# Designing a minibinder against a DUF2188 domain-containing protein

A lone tyrosine is the only aromatic residue in the site considered here, on a DUF2188 domain-containing protein. It sits on a strand, near a helix rich in lysine and glutamate.

Target sequence: MSKRTVYYVSPHEKGWQVKKEKGQKPSSVHETKEEAIQEAKRLAKKAELGQVKIQKKDGTFQIEYTYGEDPERYRG

The starting minibinder, 72 residues long: MDEYKRAIRDIVAADGFRRSDDIKKRLVDVALDFAERGGPEGRAIASEIIDAVLDSDSSDDEVRQEVLDLLD

In silico complex, binder last:
Amino acid sequence: MSKRTVYYVSPHEKGWQVKKEKGQKPSSVHETKEEAIQEAKRLAKKAELGQVKIQKKDGTFQIEYTYGEDPERYRG
Amino acid sequence: MDEYKRAIRDIVAADGFRRSDDIKKRLVDVALDFAERGGPEGRAIASEIIDAVLDSDSSDDEVRQEVLDLLD
């Protein structure tokens, strides 16, 4: 059974950080939101079932992506 | 390049445009594709569009106008 690997994209002082769920420190830090999302997407795609969650400055959830096996075809 | 701009414009200009989770995902996905394929210019435009789309402080009308301006 596939395990879900989750990466968070959240604001950093000079850009955006990519941090694995339950990680203690960021996996990477990027100057632009676009770059961080691309890196998180790349990392999530390497997992058997990966997810990217984009957060606001206050830590609230904005949007998520799922890569790999997606049983909810109609919902995207 | 123009196909990605056109796709984004069609989404934000559509009747009843609102930033549902699905619409935000679509806009960010097309913008990321634009960034990956459009070089430095594509990355710059995509970054601004993603910022606008994910800005929770702006109304849907403000975001639509801002994105249309960025595509102009």

Computation, not experiment, supplies every structure here and decides whether a mutation helps binding, harms it or leaves it alone. Each design adds mutations to the reference, the best binder so far, and is compared with it. The first reference is the starting sequence, which cannot be placed reliably on the target.

## Design 1

What happens with Asp21→Glu and Leu32→Asp in the binder's helix 2, plus Arg43→Lys and Ile50→Val in helix 3?

Result: Predicted binding is weaker. Neither binder has a dependable placement, so contacts cannot explain this. Three mutations are conservative, while Leu32→Asp replaces a hydrophobic side chain with a charged one.

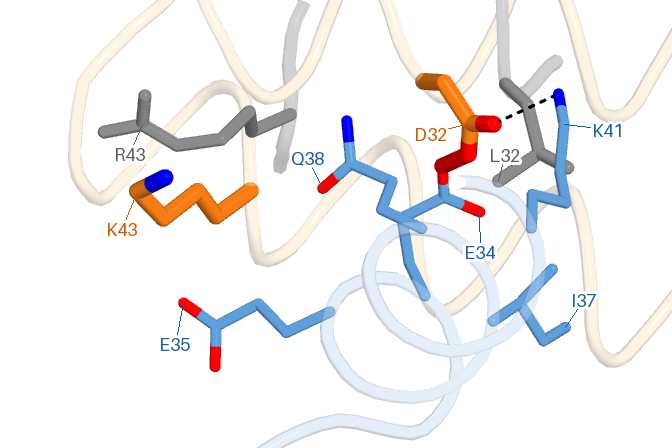
Leu32→Asp and Arg43→Lys, with old side chains gray, new ones orange, and target Glu34, Glu35, Ile37, Gln38 and Lys41 blue. Each close-up shows one of several predicted models, with close polar atoms joined by dashes; the text goes by what most predictions agree on, which may be fewer bonds.

## Design 2

How do Leu32→Asn and Glu36→Leu, both in helix 2, affect the binder?

Result: It is predicted to bind worse. One position turns polar and its neighbour a turn away turns hydrophobic, but the binding geometry stays uncertain and their effects cannot be separated.

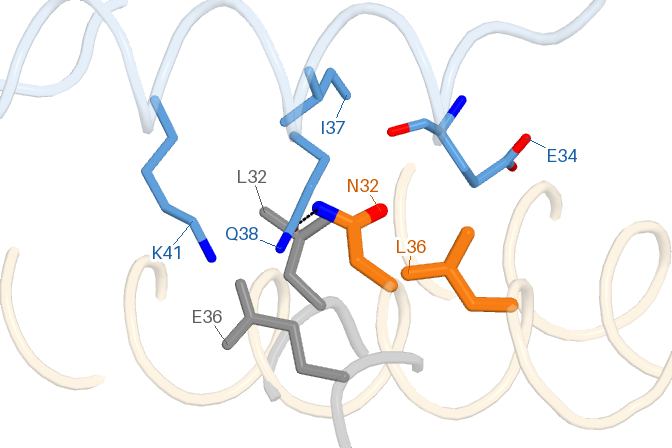
Leu32→Asn and Glu36→Leu with target Glu34, Ile37, Gln38 and Lys41.

## Design 3

What follows from Leu32→Ser in helix 2 and Ser56→Asp in a loop?

Result: Predicted binding is about the same. A smaller side chain and an extra negative charge leave the binder's position unresolved, so the tie says little about either site. The starting sequence remains the reference.

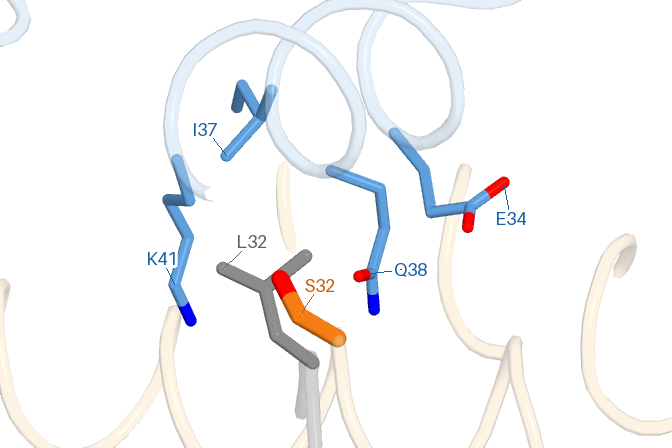
Leu32→Ser with target Glu34, Ile37, Gln38 and Lys41.

## Design 4

What does Lys25→Leu in helix 2 do alone?

Result: This design is predicted to bind worse. Leucine lacks lysine's charge and its hydrogen-bonding side chain, but without a trustworthy complex no particular lost interaction can be identified.

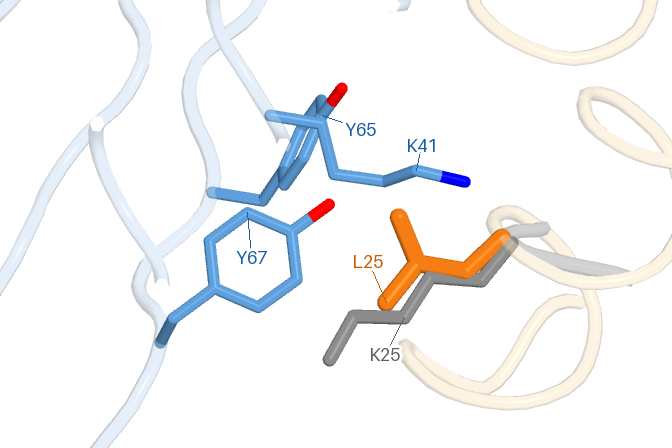
Lys25→Leu, with the old binder overlaid on the new pose, and target Lys41, Tyr65 and Tyr67.

## Design 5

How does the binder fare with just Arg43→Lys and Ile50→Val in helix 3?

Result: Predicted binding is stronger, and this becomes the reference. The binder now adopts a definite position. Its Lys43 forms a salt bridge with target Glu35, and its Val50 rests against target Glu34.

Design 1 also contains this pair, which suggests that Asp21→Glu, Leu32→Asp or both cancel the benefit there.

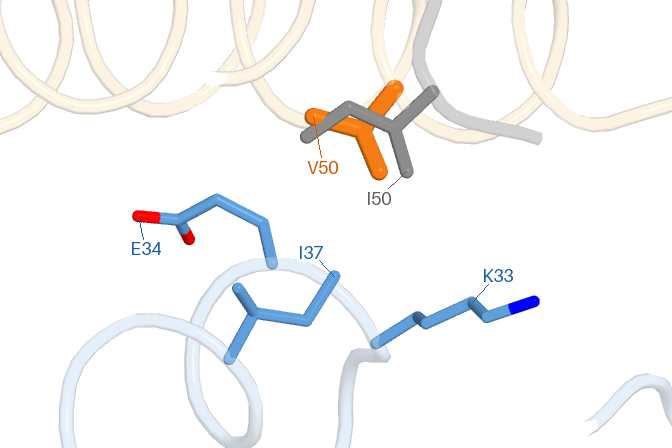
Ile50→Val with target Lys33, Glu34 and Ile37.

## Design 6

What if Lys43→Arg restores the original residue while the binder keeps Val50?

Result: Predicted binding is far weaker. The defined interface disappears, and with it the salt bridge to target Glu35. Both side chains are positive, so charge alone is not enough. Lysine's compact amino group may fit this acidic patch better than arginine's broad guanidinium group. Lys43 stays.

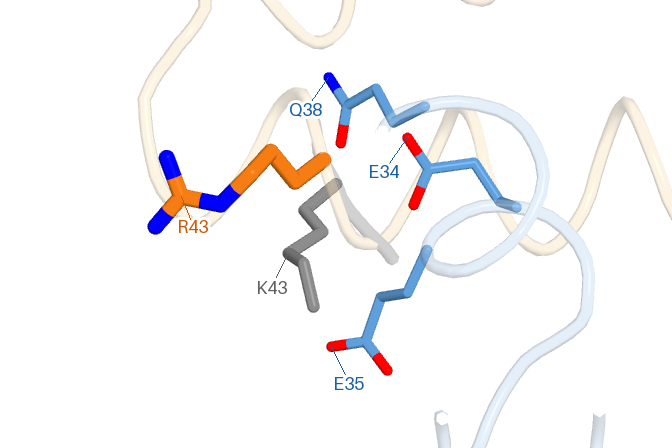
Lys43→Arg with target Glu34, Glu35 and Gln38.

## Design 7

What comes of Glu36→Gln in helix 2, Asp51→Thr and Leu54→Phe in helix 3, and Asp55→Asn in the following loop?

Result: The design is predicted to bind far worse, and it has no reliable placement. In the reference, binder Glu36 meets target Gln38, while binder Asp51 and Asp55 graze target Lys33 and Gln62, respectively. Binder Leu54 lies against both Lys33 and Gln62. Removing acids near a lysine or crowding that spot with a ring could each be responsible.

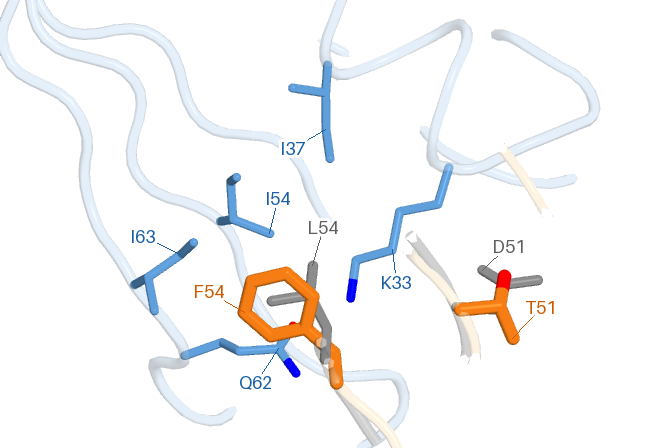
Leu54→Phe and Asp51→Thr, overlaid on the reference pose, with target Lys33, Ile37, Gln62 and Ile63.

## Design 8

What is the effect of Leu32→Tyr alone in helix 2?

Result: Predicted binding is much weaker. Binder Leu32 nestles against target Ile37 and Gln38, and its backbone hydrogen-bonds to Gln38. With tyrosine, no dependable complex emerges. The long, rigid ring probably fits poorly where the two helices come this close.

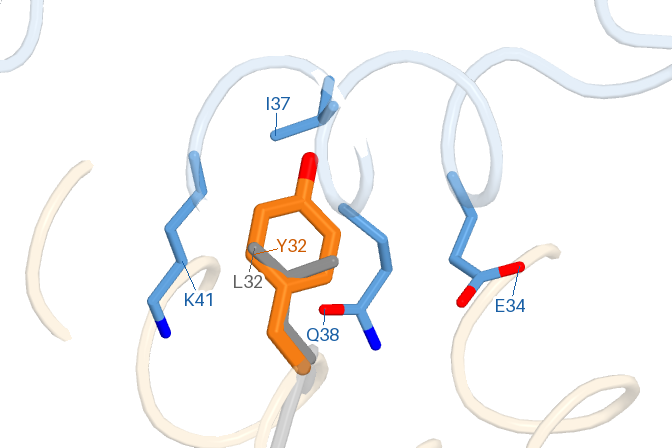
Leu32→Tyr, overlaid on the reference pose, with target Glu34, Ile37, Gln38 and Lys41.

## Design 9

How does the binder respond to Ile49→Val in helix 3?

Result: It is predicted to bind far better and becomes the reference. Neither side chain has a lasting contact with the target, yet helix 2 engages more fully. Binder Val28 now meets target Ile37, binder Asp29 meets target Tyr65, and binder Leu32 reaches target Glu34. The effect seems indirect: trimming a methyl group may let the binder's helices settle into a more complementary arrangement.

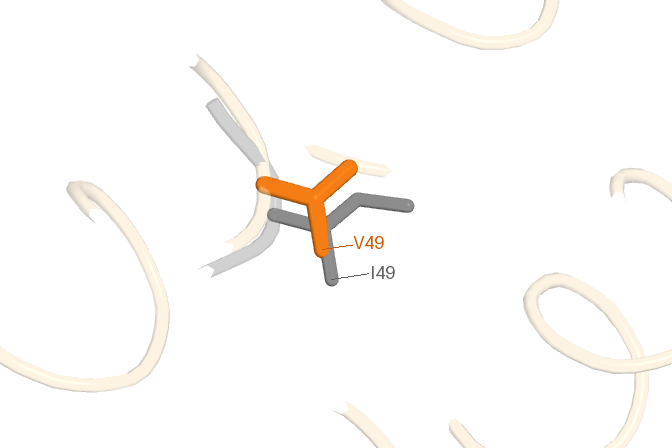
Ile49→Val, with no target residue close enough to draw.

## Design 10

What do Asp33→Glu in helix 2 and Ala46→Thr in helix 3 do together?

Result: Predicted binding is weaker. Binder position 33 loses its faint contact with target Lys41, while binder Thr46 sits more fully against target Glu34 than alanine does. That glutamate loses its contact with binder Ala35 and its salt bridge with binder Lys43, and binder Leu32 leaves target Ile37. Threonine may crowd out better partners, though its effect is not isolated.

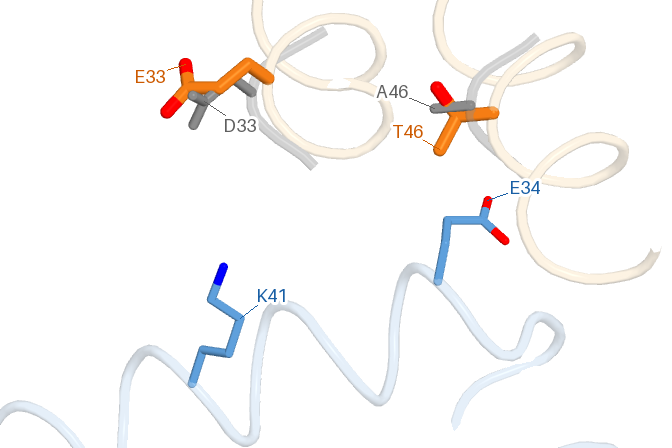
Ala46→Thr and Asp33→Glu with target Glu34 and Lys41.

## Design 11

What happens with Ala35→Lys and Glu36→His in helix 2, Leu54→Ile in helix 3 and Asp55→Gln in the next loop?

Result: This design is predicted to bind much worse, and its position becomes uncertain. Every replaced residue touches the target in the reference. Lysine may be too long for alanine's place against target Glu34, and neutral glutamine cannot keep binder Asp55's salt bridge with target Lys33. The other two mutations could also contribute.

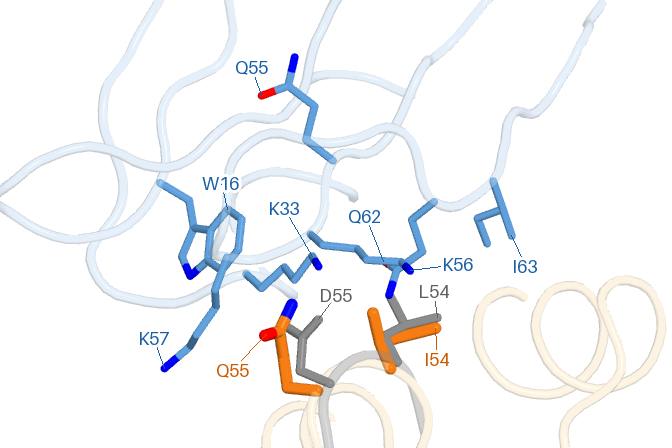
Asp55→Gln and Leu54→Ile, overlaid on the reference pose, with target Trp16, Lys33, Lys56 and Gln62.

## Design 12

What about Met1→Leu and Asp15→Pro in loops, Val30→Ala in helix 2 and Ser47→Ala in helix 3?

Result: Predicted binding is far weaker. Only position 47 touches the target, where serine skims Thr32 and Glu34 and alanine settles against Thr32. Elsewhere, binder Val28 leaves target Ile37, and the salt bridges from binder Lys43 to target Glu34 and binder Asp55 to target Lys33 break. Proline's restricted backbone might disturb the fold, but the cause is unresolved.

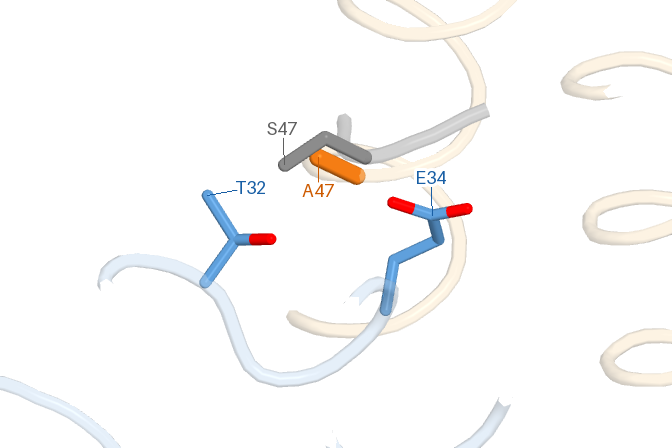
Ser47→Ala with target Thr32 and Glu34.

## Design 13

How do Lys24→Met in helix 2 and Asp72→Gln at the C-terminus play out?

Result: The design is predicted to bind better, and both mutations join the reference. Lysine and methionine each touch target Ile63, but uncharged methionine plausibly suits this hydrophobic strand residue better. Binder Lys25 also reaches Ile63, while binder Asp55 trades a hydrogen bond with target Gln62 for contact with target Trp16. Binder position 72 has no stable contact, though it could contribute indirectly.

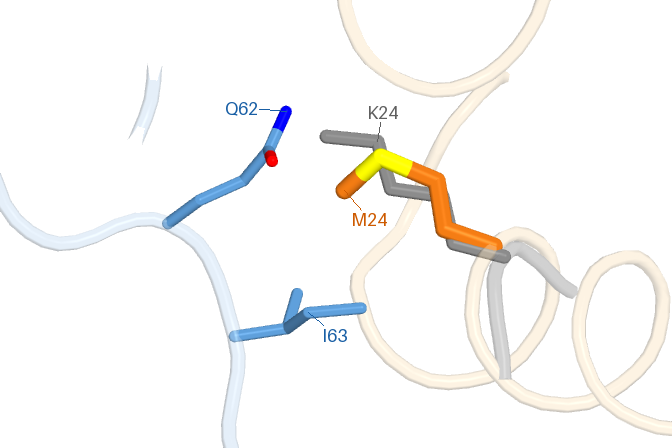
Lys24→Met with target Gln62 and Ile63.

## Design 14

What follows from Arg18→Val in a loop and Asp69→Arg in helix 4?

Result: Predicted binding is essentially unchanged, so the reference stands. Both positions lie outside the interface. Binder Ser56 gains contact with target Lys56, while some helix 2 contacts with target Ile63 and Ile37 lapse, with no evident net effect.

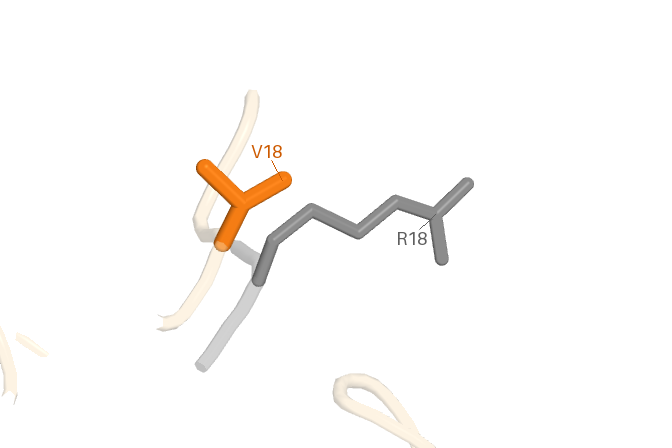
Arg18→Val, with no target residue within drawing range.

## Design 15

What do Asp10→Arg and Ala13→Glu do in helix 1?

Result: The design is predicted to bind about as well as the reference, which is retained. Neither position engages the target before or after, probably explaining why these charge changes are tolerated.

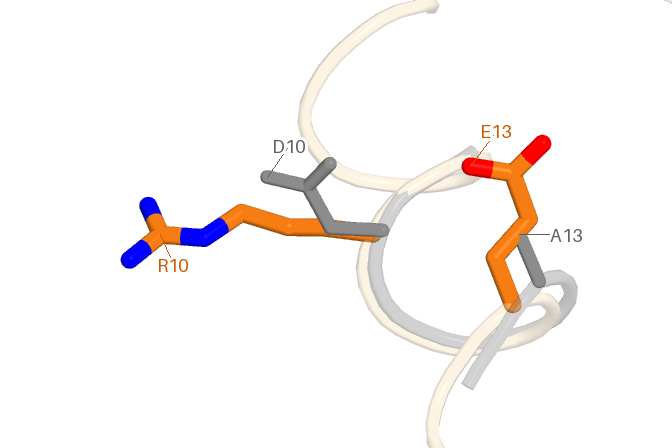
Asp10→Arg and Ala13→Glu, with no target residue near enough to show.

## Design 16

What is the effect of Leu54→Pro at the end of helix 3?

Result: Predicted binding is much weaker. Proline still touches target Gln62 but loses leucine's backbone hydrogen bond to it and the contact with target Lys33. Despite new contacts elsewhere, binder Asp21 and Lys25 leave target Ile63, and the Lys25 backbone loses its hydrogen bond to target Tyr65. Proline probably both removes useful bulk and distorts the helix end, shifting the binder along the strand.

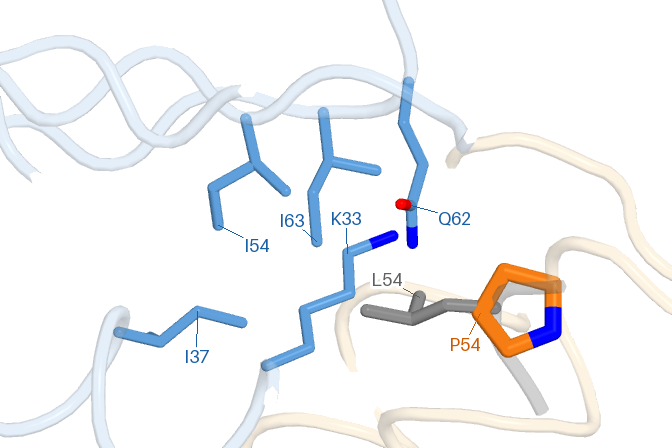
Leu54→Pro with target Lys33, Ile37, Ile54, Gln62 and Ile63.

## Design 17

What comes of Tyr4→Asn in helix 1, Val30→Ala and Glu36→Leu in helix 2, and Ser47→Ala in helix 3?

Result: Predicted binding is stronger, and all four enter the reference. Binder Leu36 keeps glutamate's contact with target Gln38 while removing a negative charge near an acidic patch. Binder Ala47 sits against target Thr32, which serine only brushes. Either could help, and positions 4 and 30 stay off the interface. Elsewhere, binder Ser56 meets target Lys56, while some contacts with target Ile63, Ile37 and Trp16 fade.

Both alanine mutations also occur in design 12, pointing to Asp15→Pro or Met1→Leu as the trouble there, although the backgrounds differ.

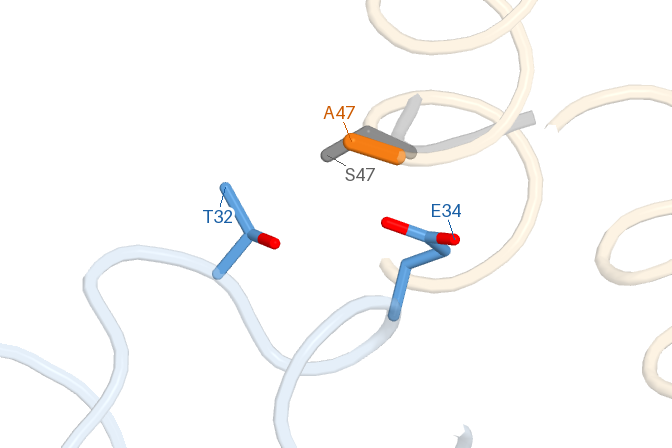
Ser47→Ala beside target Thr32 and Glu34.

## Design 18

How does the binder fare with Leu32→Thr and Ala35→Phe in helix 2, plus Ala46→Lys and Leu54→Phe in helix 3?

Result: It is predicted to bind far worse and cannot be positioned with confidence. Both binder alanines face target Glu34, where large replacements may not fit. Threonine may also fail to span target Glu34, Gln38 and Lys41 as leucine does. Leu54→Phe accompanies a large loss here and in design 7, but neither isolates it.

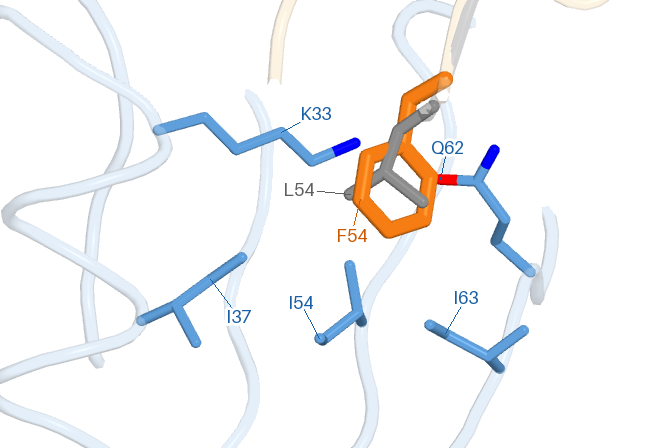
Leu54→Phe, overlaid on the reference pose, with target Lys33, Ile37, Gln62 and Ile63.

## Design 19

What happens with Asp29→Gln and Leu32→Gln in helix 2?

Result: Predicted binding is far weaker, and the binder docks differently. Binder Asp29 has a salt bridge with target Lys41 and a hydrogen bond with target Tyr65, whereas Gln29 holds no lasting contact. Binder Gln32 leaves the target helix for Tyr65 and Thr66. Losing a charge pair and a hydrophobic contact together probably undoes the original arrangement.

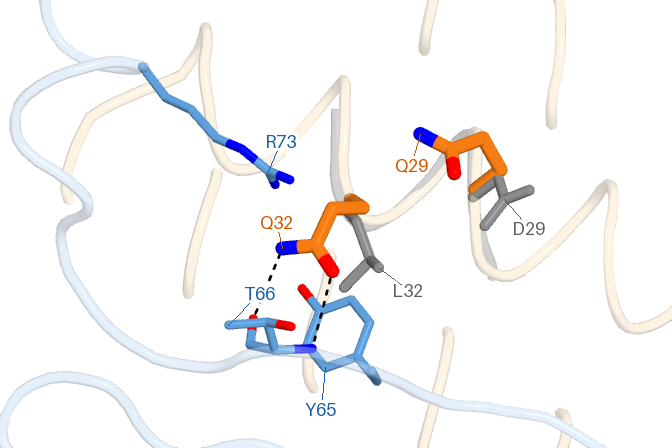
Leu32→Gln and Asp29→Gln, with the old binder overlaid on the new pose, and target Tyr65, Thr66 and Arg73.

## What the target asks of a binder

Design 17 is the best overall, with a confidently modelled interface and far stronger predicted binding than the start.

Its sequence: MDENKRAIRDIVAADGFRRSDDIMKRLVDAALDFALRGGPEGKAIAAEVVDAVLDSDSSDDEVRQEVLDLLQ

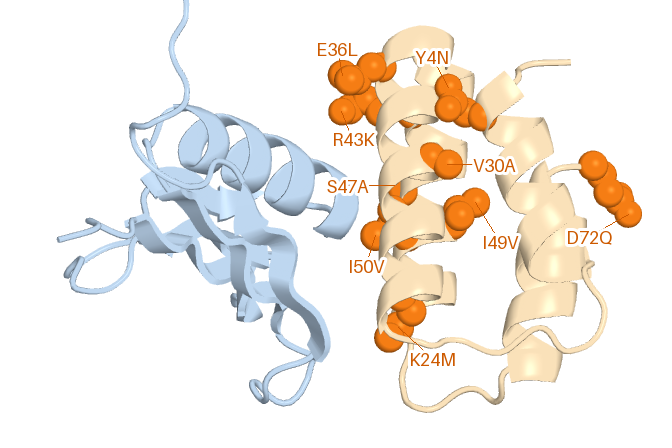
The final complex, with the target pale blue, the binder pale orange and side chains that differ from the start as orange spheres.

The predictions favor an interface carried by binder helices 2 and 3. On helix 2, hydrophobic Met24 and Val28 cover target Ile63 and Ile37, and Lys25 hydrogen-bonds to the backbone of target Glu64. Acidic binder Asp29 links target Lys41 and Tyr65, while binder Leu32 and Leu36 lie against target Gln38.

On helix 3, they favor lysine over arginine at 43, paired with target Glu34 and Glu35. Compact binder Ala47 and Val50 fit along target Thr32 to Glu34, and binder Leu54 rests against target Lys33 and Gln62. Valine is preferred to isoleucine at binder position 49, apparently for an indirect reason.

The clearest things to avoid in the binder, each tested alone, are tyrosine at 32, arginine at 43 and proline at 54. More tentatively, predictions for combined mutations favor keeping alanine at 35 and 46 and acids at 29 and 55.